# Interface edits in a minibinder against a bacterial CoA-binding domain protein

The target was a bacterial CoA-binding domain protein.

Target sequence: MHTLVKYFRTMPPVALIGASNDSTKYGNIIFKDLKSKGYTVYPINPKATSIEGVPALKSLEELKEKTQVDLLVFVIPPKLTLESLHKAKELGYKKVWLQPGAADAAVAEYLDMHDFQYIIGACVMVESRDLVAVS

Starting binder sequence: QNRKLTKEERRARLIKLLDAAHMLRTEVYYLQQKNPGDEVINRRAEIISKAIQATIDKTYELLAQ

A model of the two together, with the target as the first chain:
Amino acid sequence: MHTLVKYFRTMPPVALIGASNDSTKYGNIIFKDLKSKGYTVYPINPKATSIEGVPALKSLEELKEKTQVDLLVFVIPPKLTLESLHKAKELGYKKVWLQPGAADAAVAEYLDMHDFQYIIGACVMVESRDLVAVS
Amino acid sequence: QNRKLTKEERRARLIKLLDAAHMLRTEVYYLQQKNPGDEVINRRAEIISKAIQATIDKTYELLAQ
Repeated sequence: MHTLVKYFRTMPPVALIGASNDSTKYGNIIFKDLKSKGYTVYPINPKATSIEGVPALKSLEELKEKTQVDLLVFVIPPKLTLESLHKAKELGYKKVWLQPGAADAAVAEYLDMHDFQYIIGACVMVESRDLVAVS
Repeated sequence: QNRKLTKEERRARLIKLLDAAHMLRTEVYYLQQKNPGDEVINRRAEIISKAIQATIDKTYELLAQ
């Protein structure tokens, strides 16, 4: 099992870059799935004030200022992922999860060059499929 | 025409393969979640998911080379 998958399965707080109110998008589907399992999920969206009733953070700078989150989950296209990774490096984030569709070779090269701990293409919903919230 | 891929080109193609395999696995998982109790869908999804996982595992091995 990939080391980042093992860490993710301990249910740390996570940031979801690309969280969305559009129920047809994986940014919405993933947000709801992880919340239903008992994860603490910080939605990152530069335009929305909330995602599914949870206050959204506008940026990684705000995330760093307000939280102790150390795992970033990207559900945005590779060009935007790469732009966001520049900011992640500046802010000292080290753990990065690239959902399917979020990374390409340029993203992978950047992650290697700057010593990120990362996984490409795995789905957080799949890797947590056996986890459920205890109520 | 039939030239050998460079190491960088091979890596780029393997990353595309990995991403596509993970996307397919995610879609198969979502299909299972939307059809609880459907034994035909669940059995077929299980078989497909095992084959996809084998592809993912092999692709990671090749990327590590």

All structures and binding outcomes described here were predicted by computer, and none was measured.

## 1. R11E/I15M

The R11E/I15M mutant ranked lower than the starting design, which remained the incumbent. In the binder's first helix, Arg11 had formed a salt bridge with target Asp112, and Ile15 had rested against target Asp104 and Ala105. The mutant could not be placed reliably on the target. Glutamate may have been repelled by this acidic region, but the two edits could not be assessed separately.

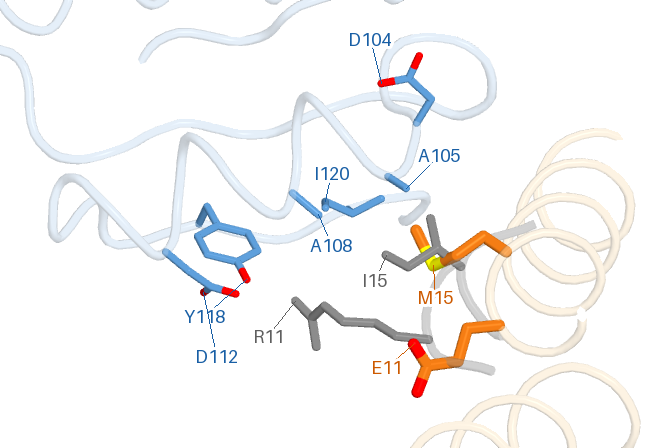
R11E/I15M near target Asp104, Ala105 and Asp112, with old side chains in gray, new ones in orange and target residues in blue. These views use one predicted model apiece and draw its polar contacts as dashes; a bond that most other predictions lack is treated as absent in the text.

## 2. D19N

D19N outperformed the starting design in silico and became the incumbent. Binder Asp19, in the first helix, had touched target Pro100 and hydrogen-bonded to the Gly101 backbone. Asn19 bonded to the backbones of both Gly101 and Ala103, while binder His22 picked up a contact with Pro100. A neutral amide can donate as well as accept hydrogen bonds, which probably suited this target loop better than a carboxylate did.

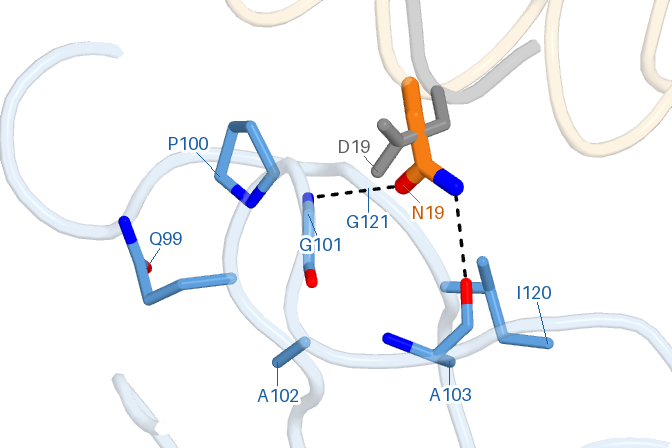
D19N beside target Pro100, Gly101 and Ala103.

## 3. T26I

With T26I, the design ranked far lower than the incumbent. Binder Thr26, in the first helix, had sat against target Tyr26 and Cys123, and no dependable binding mode emerged with isoleucine. The site may have lacked room for a larger branched side chain, or may have favored the threonine hydroxyl.

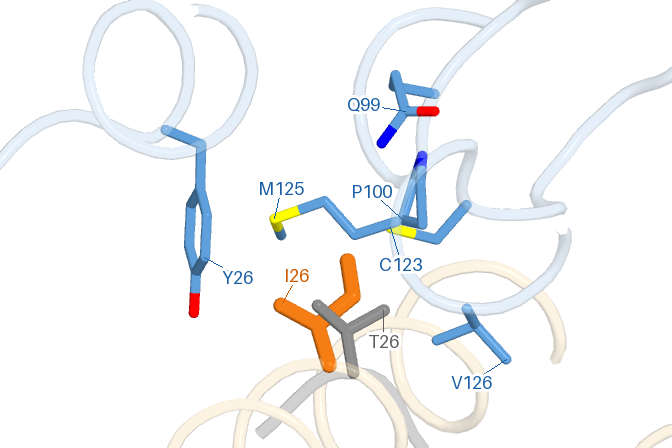
T26I with target Tyr26, Cys123 and Met125.

## 4. Y29L

The Y29L mutant underperformed the incumbent by a wide margin. Binder Tyr29, late in the first helix, had lain across target Met125, Val126 and Arg129, whereas the leucine mutant had no trustworthy modelled complex. Leucine is hydrophobic but shorter and lacks a flat ring, so hydrophobicity alone seemed insufficient for this surface.

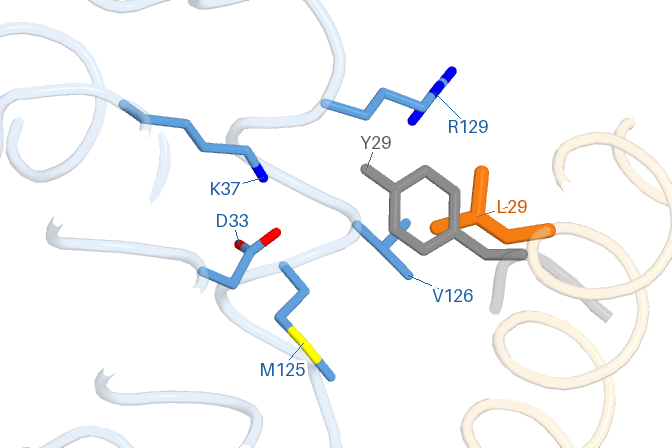
Y29L facing target Met125, Val126 and Arg129.

## 5. E8K/Y30L

E8K/Y30L ranked far higher than the incumbent, and both edits were carried forward alongside D19N. Near the start of the binder's first helix, Glu8 had made no persistent contact, while Lys8 formed a salt bridge with target Glu109. Toward the other end, binder Tyr30 had leaned on target Ile29, and Leu30 met target Met125 instead. Binder Tyr29 gained a hydrogen bond to target Lys37, although binder Thr26 and Glu27 no longer packed against target Tyr26.

The charge reversal plausibly suited the acidic target helix, and leucine offered a nonpolar partner for methionine. Neither edit was tested alone, so the gain belonged to the pair.

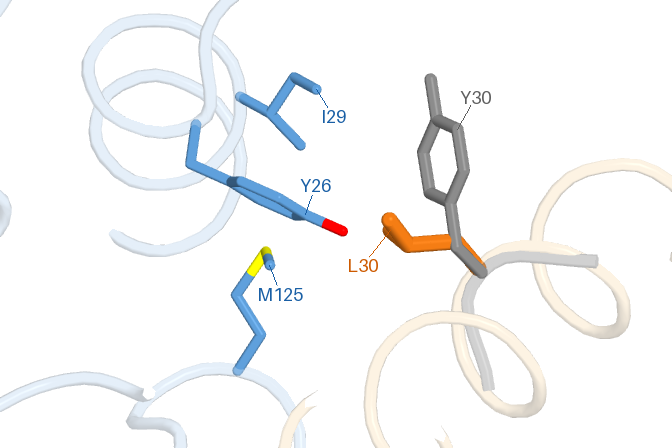
Y30L among target Tyr26, Ile29 and Met125.

## 6. R11P/L18I

R11P/L18I ranked about level with the incumbent and was not retained. Binder Pro11 lost the salt bridge to target Asp112 and found no lasting replacement. Farther along the same helix, Leu18 had packed against target Ile120, whereas Ile18 only grazed Ile120 and Gly121. Binder Tyr29 added a contact with target Asp33. The result suggested that the salt bridge was dispensable and that position 18 could accept a similar nonpolar side chain.

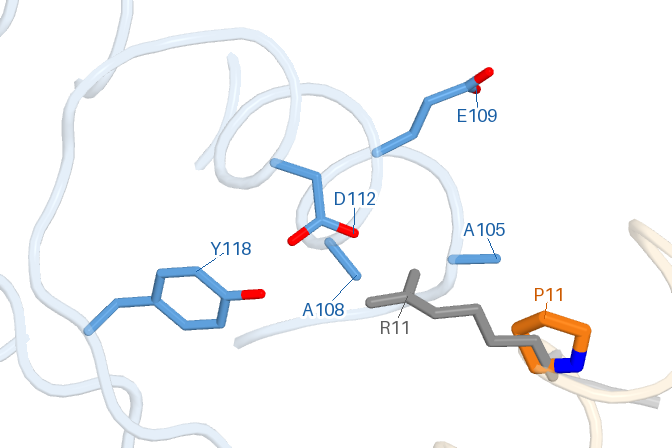
R11P opposite target Ala108, Glu109 and Asp112.

## 7. E27S/Y29N

The E27S/Y29N mutant greatly underperformed the incumbent in silico. Binder Glu27 had hydrogen-bonded to target Tyr26, but the shorter Ser27 had no stable partner. Binder Asn29 touched only target Val126, giving up the tyrosine's packing against Met125 and Arg129 and its hydrogen bonds to Asp33 and Lys37. Binder Leu30 gained a contact with target Tyr26. Loss of the ring was a likely cause, given Y29L, though E27S may have contributed.

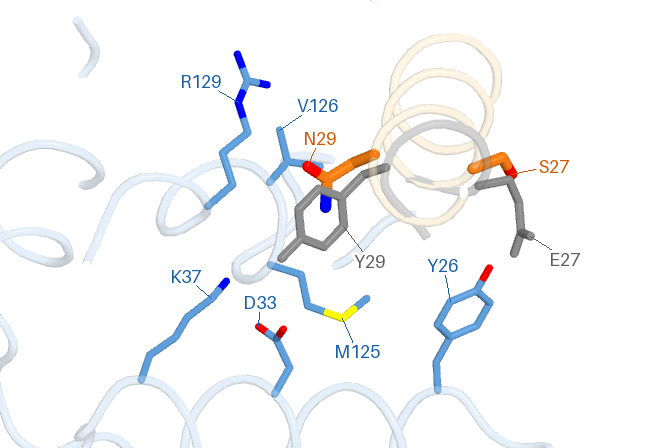
E27S/Y29N with target Tyr26, Asp33, Lys37 and Val126.

## 8. L18D

L18D ranked far below the incumbent. Unlike leucine, binder Asp18 made only glancing contact with target Ile120 and Gly121. Hydrogen bonds to the target backbone also disappeared, from binder Asn19 to Gly101 and from binder Tyr60 to Ile120, although binder Tyr29 gained packing against target Asp33. A short, charged side chain beside a nonpolar strand residue was probably costly to strip of water and may have unsettled its neighbors.

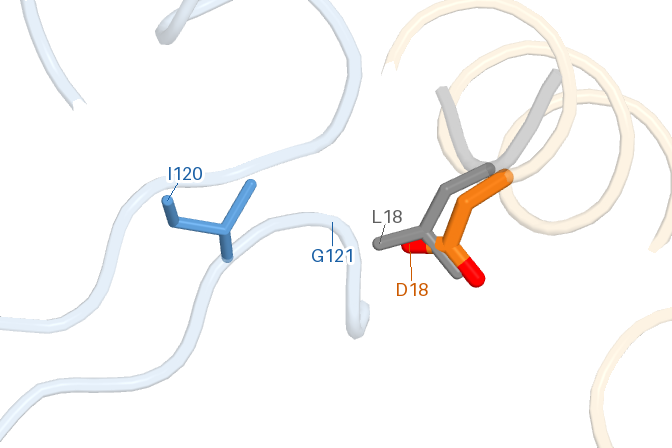
L18D next to target Ile120 and Gly121.

## 9. Y29F

Y29F left the ranking essentially unchanged, and the incumbent kept its tyrosine. Binder Phe29 preserved the packing against target Met125, Val126 and Arg129 but, lacking a hydroxyl, made no hydrogen bonds to Asp33 or Lys37. Set beside the leucine and asparagine mutants, this implied that the aromatic ring supplied most of the position's value.

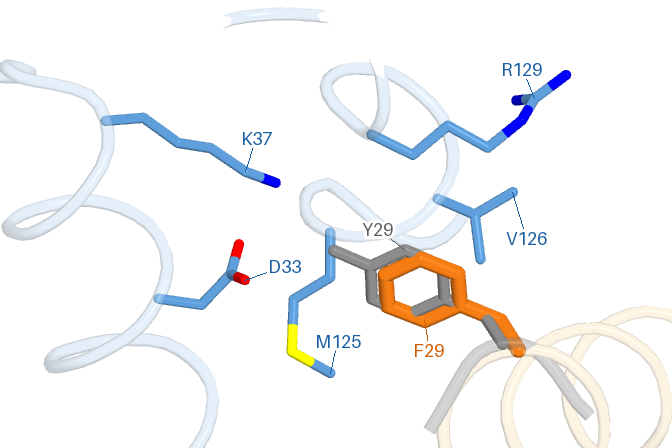
Y29F among target Asp33, Lys37, Met125, Val126 and Arg129.

## 10. I15G

The I15G mutant ranked much lower than the incumbent. Without a side chain, binder position 15 lost its packing against target Asp104 and Ala105. Nearby binder residues also let go: Arg11 of target Asp112, Leu18 of target Ile120, and Asn19 of the target Ala103 backbone. Only a contact between binder Tyr29 and target Asp33 was added. Ile15 appeared to seat this stretch of helix, which glycine may also have made more flexible.

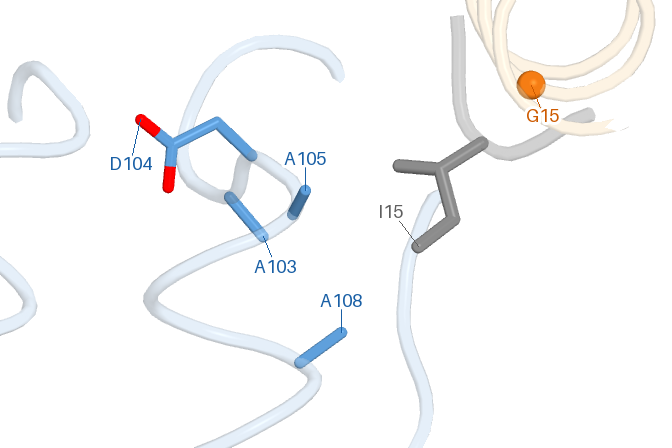
I15G beside target Ala103, Asp104 and Ala105.

## 11. I15W

I15W underperformed the incumbent severely in silico. Binder Trp15 kept the contact with target Ala105, left Asp104, and reached Ala108 and Ile120. Meanwhile, binder Leu18 lost its own contact with Ile120, and binder Arg11 its salt bridge to target Asp112. The bulky indole probably crowded Leu18 out. Together with I15G, this pointed to a preference for a medium-sized side chain.

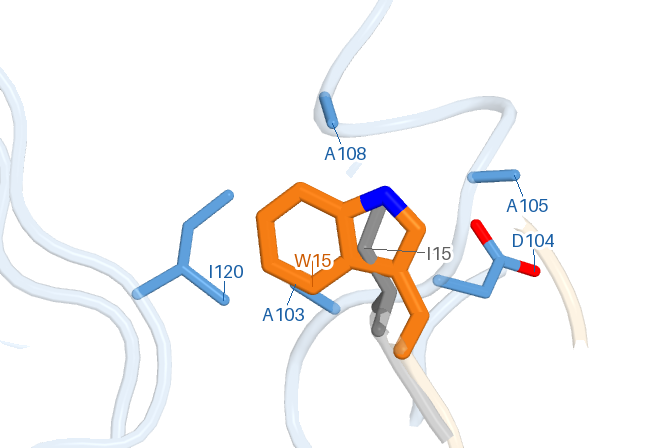
I15W with target Asp104, Ala105, Ala108 and Ile120.

## 12. L18K

The design carrying L18K ranked far lower than the incumbent. Binder Lys18 still packed against target Ile120 and added a hydrogen bond to its backbone. Binder Tyr29 gained packing against target Asp33, while binder Asn19 lost its bond to target Gly101. These contacts alone did not explain so large a drop. As with aspartate, partly burying a charge at position 18 may have been the main cost.

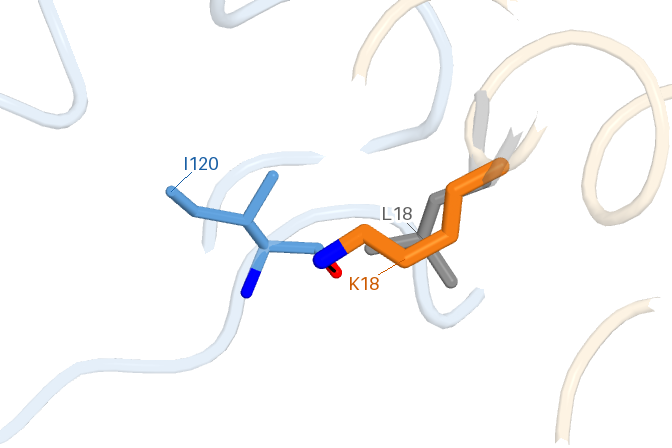
L18K against target Ile120.

## 13. N19Q/S49G

N19Q/S49G underperformed the incumbent by a large margin. Binder Gln19 retained the hydrogen bonds to the target backbone at Gly101 and Ala103, but its packing shifted from Gly101 to Ile120. Binder position 49, in the second helix, had no sustained target contact before or after. The contacts offered little explanation. The longer amide may have fitted awkwardly, or glycine may have destabilized the helix, and this mutant could not distinguish the two.

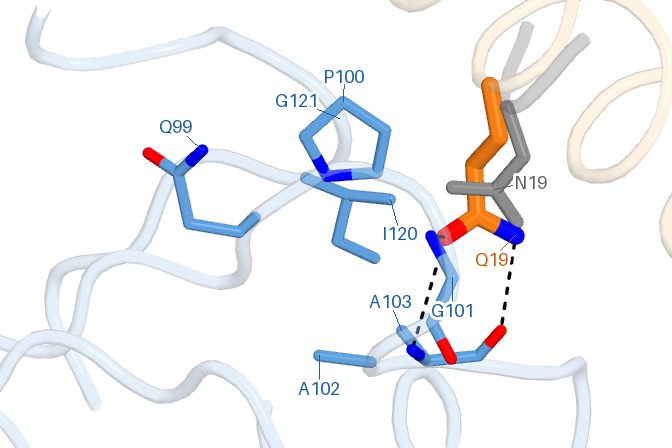
N19Q near target Gly101, Ala103 and Ile120.

## 14. Y29E/Y60R

The Y29E/Y60R mutant ranked far beneath the incumbent, and its position on the target was too uncertain to assign contacts. The edits removed the binder's Tyr29 ring from target Met125, Val126 and Arg129, and replaced Tyr60, which had reached from the second helix to bond with the target Ile120 backbone. The outcome agreed with the other nonaromatic replacements at position 29, leaving the effect of Y60R unresolved.

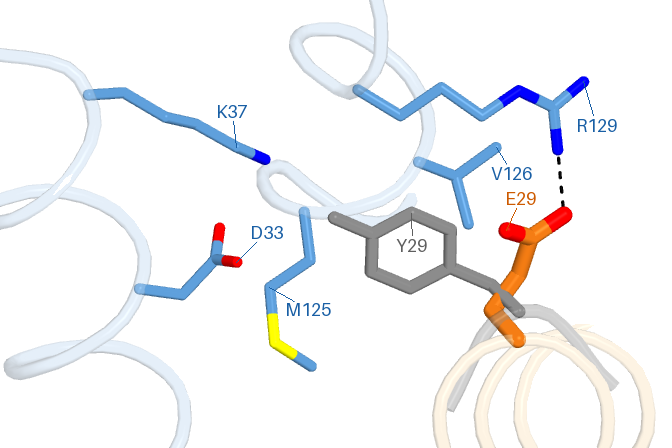
Y29E with target Asp33, Lys37, Met125, Val126 and Arg129.

## 15. R11F

R11F ranked on a par with the incumbent and was not carried forward. Binder Phe11 exchanged the salt bridge with target Asp112 for packing against Ala105 and Ala108, while binder Ile15 lost touch with Ala105. The new nonpolar contacts may have offset the losses, although the earlier proline mutant also suggested that little depended on this salt bridge.

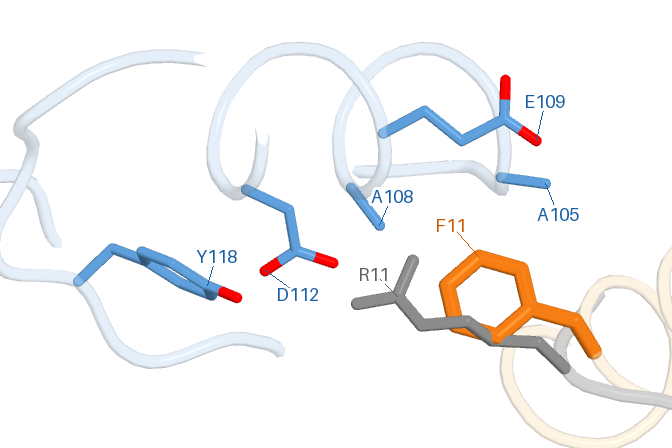
R11F beside target Ala105, Ala108 and Asp112.

## 16. R11L/R25L

In silico, R11L/R25L heavily underperformed the incumbent. Binder Leu11 lost the bridge to target Asp112 and merely brushed Glu109. In the first helix, Leu25 kept the contact that Arg25 had made with target Val126 and removed a positive charge near target Arg129. Binder Thr26 regained target Tyr26, and binder Ile15 lost target Ala105.

The contacts did not account for the decline, since relieving charge repulsion would ordinarily help. Because position 11 had tolerated proline and phenylalanine, R25L was the likelier cause, but it was never tested alone.

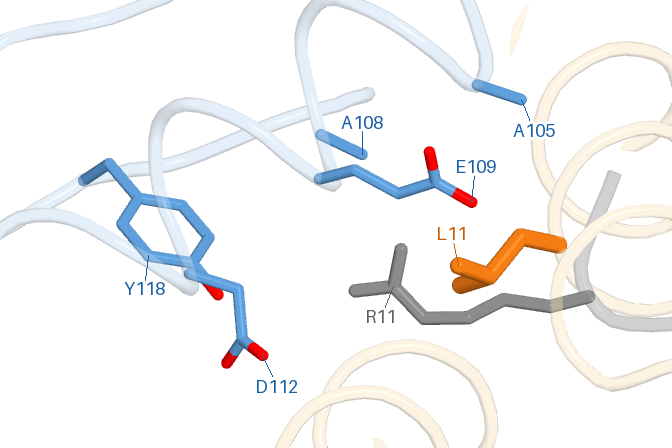
R11L near target Ala105, Glu109 and Asp112.

## 17. H22G

H22G ranked higher than the incumbent and replaced it. Binder His22, midway along the first helix, had contacted target Pro100, Gly121 and Ala122 and hydrogen-bonded to the Gly121 backbone. Gly22 scarcely reached Pro100 and Gly121, but contacts appeared on either side: binder Arg11 hydrogen-bonded to target Tyr118, binder Tyr29 packed against target Asp33, and binder Leu30 met target Ile29. Removing the imidazole may have let the helix settle better over the target loops, outweighing the contacts surrendered.

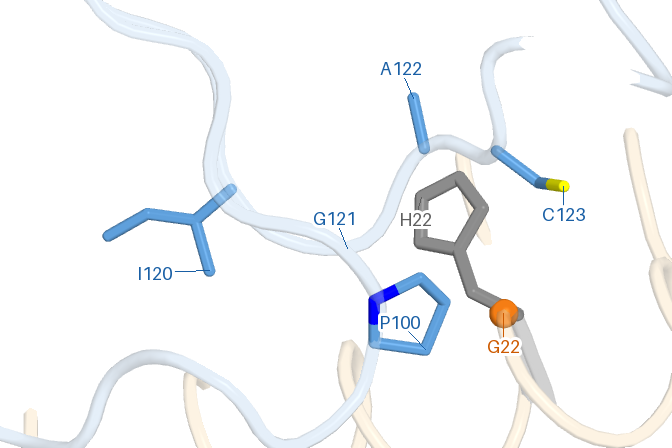
H22G facing target Pro100, Gly121 and Ala122.

## Final design and target preferences

The best design combined E8K/D19N/H22G/Y30L. It ranked far higher than the starting design, and its interface was predicted with confidence.

Final binder sequence: QNRKLTKKERRARLIKLLNAAGMLRTEVYLLQQKNPGDEVINRRAEIISKAIQATIDKTYELLAQ

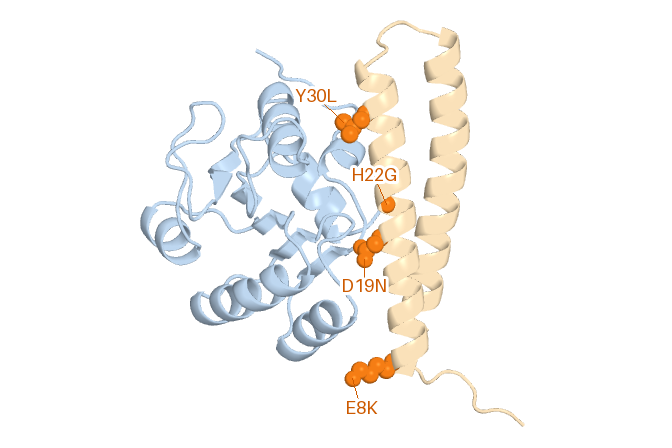
The whole final complex, with the target in pale blue, the binder in pale orange and side chains that differ from the start as orange spheres.

The predictions favored a binder whose first helix carried most of the interface through closely fitted side chains. These were a medium-sized hydrophobic residue at position 15 against target Asp104 and Ala105, an uncharged aliphatic residue at 18 against target Ile120, and an aromatic ring at 29 over target Met125, Val126 and Arg129. Where the helix crossed the target loops, they favored asparagine at 19 for backbone hydrogen bonds, glycine over histidine at 22, and threonine over isoleucine at 26.

Binder Lys8, facing target Glu109, and Leu30, against target Ile29 and Met125, were favored as a pair, while position 11 tolerated quite different side chains. Keeping binder Arg25, Glu27, Ser49 and Tyr60 appeared prudent, although each was changed only alongside another edit. The predictions disfavored either charge at binder position 18, glycine or tryptophan at 15, and every nonaromatic residue tried at 29.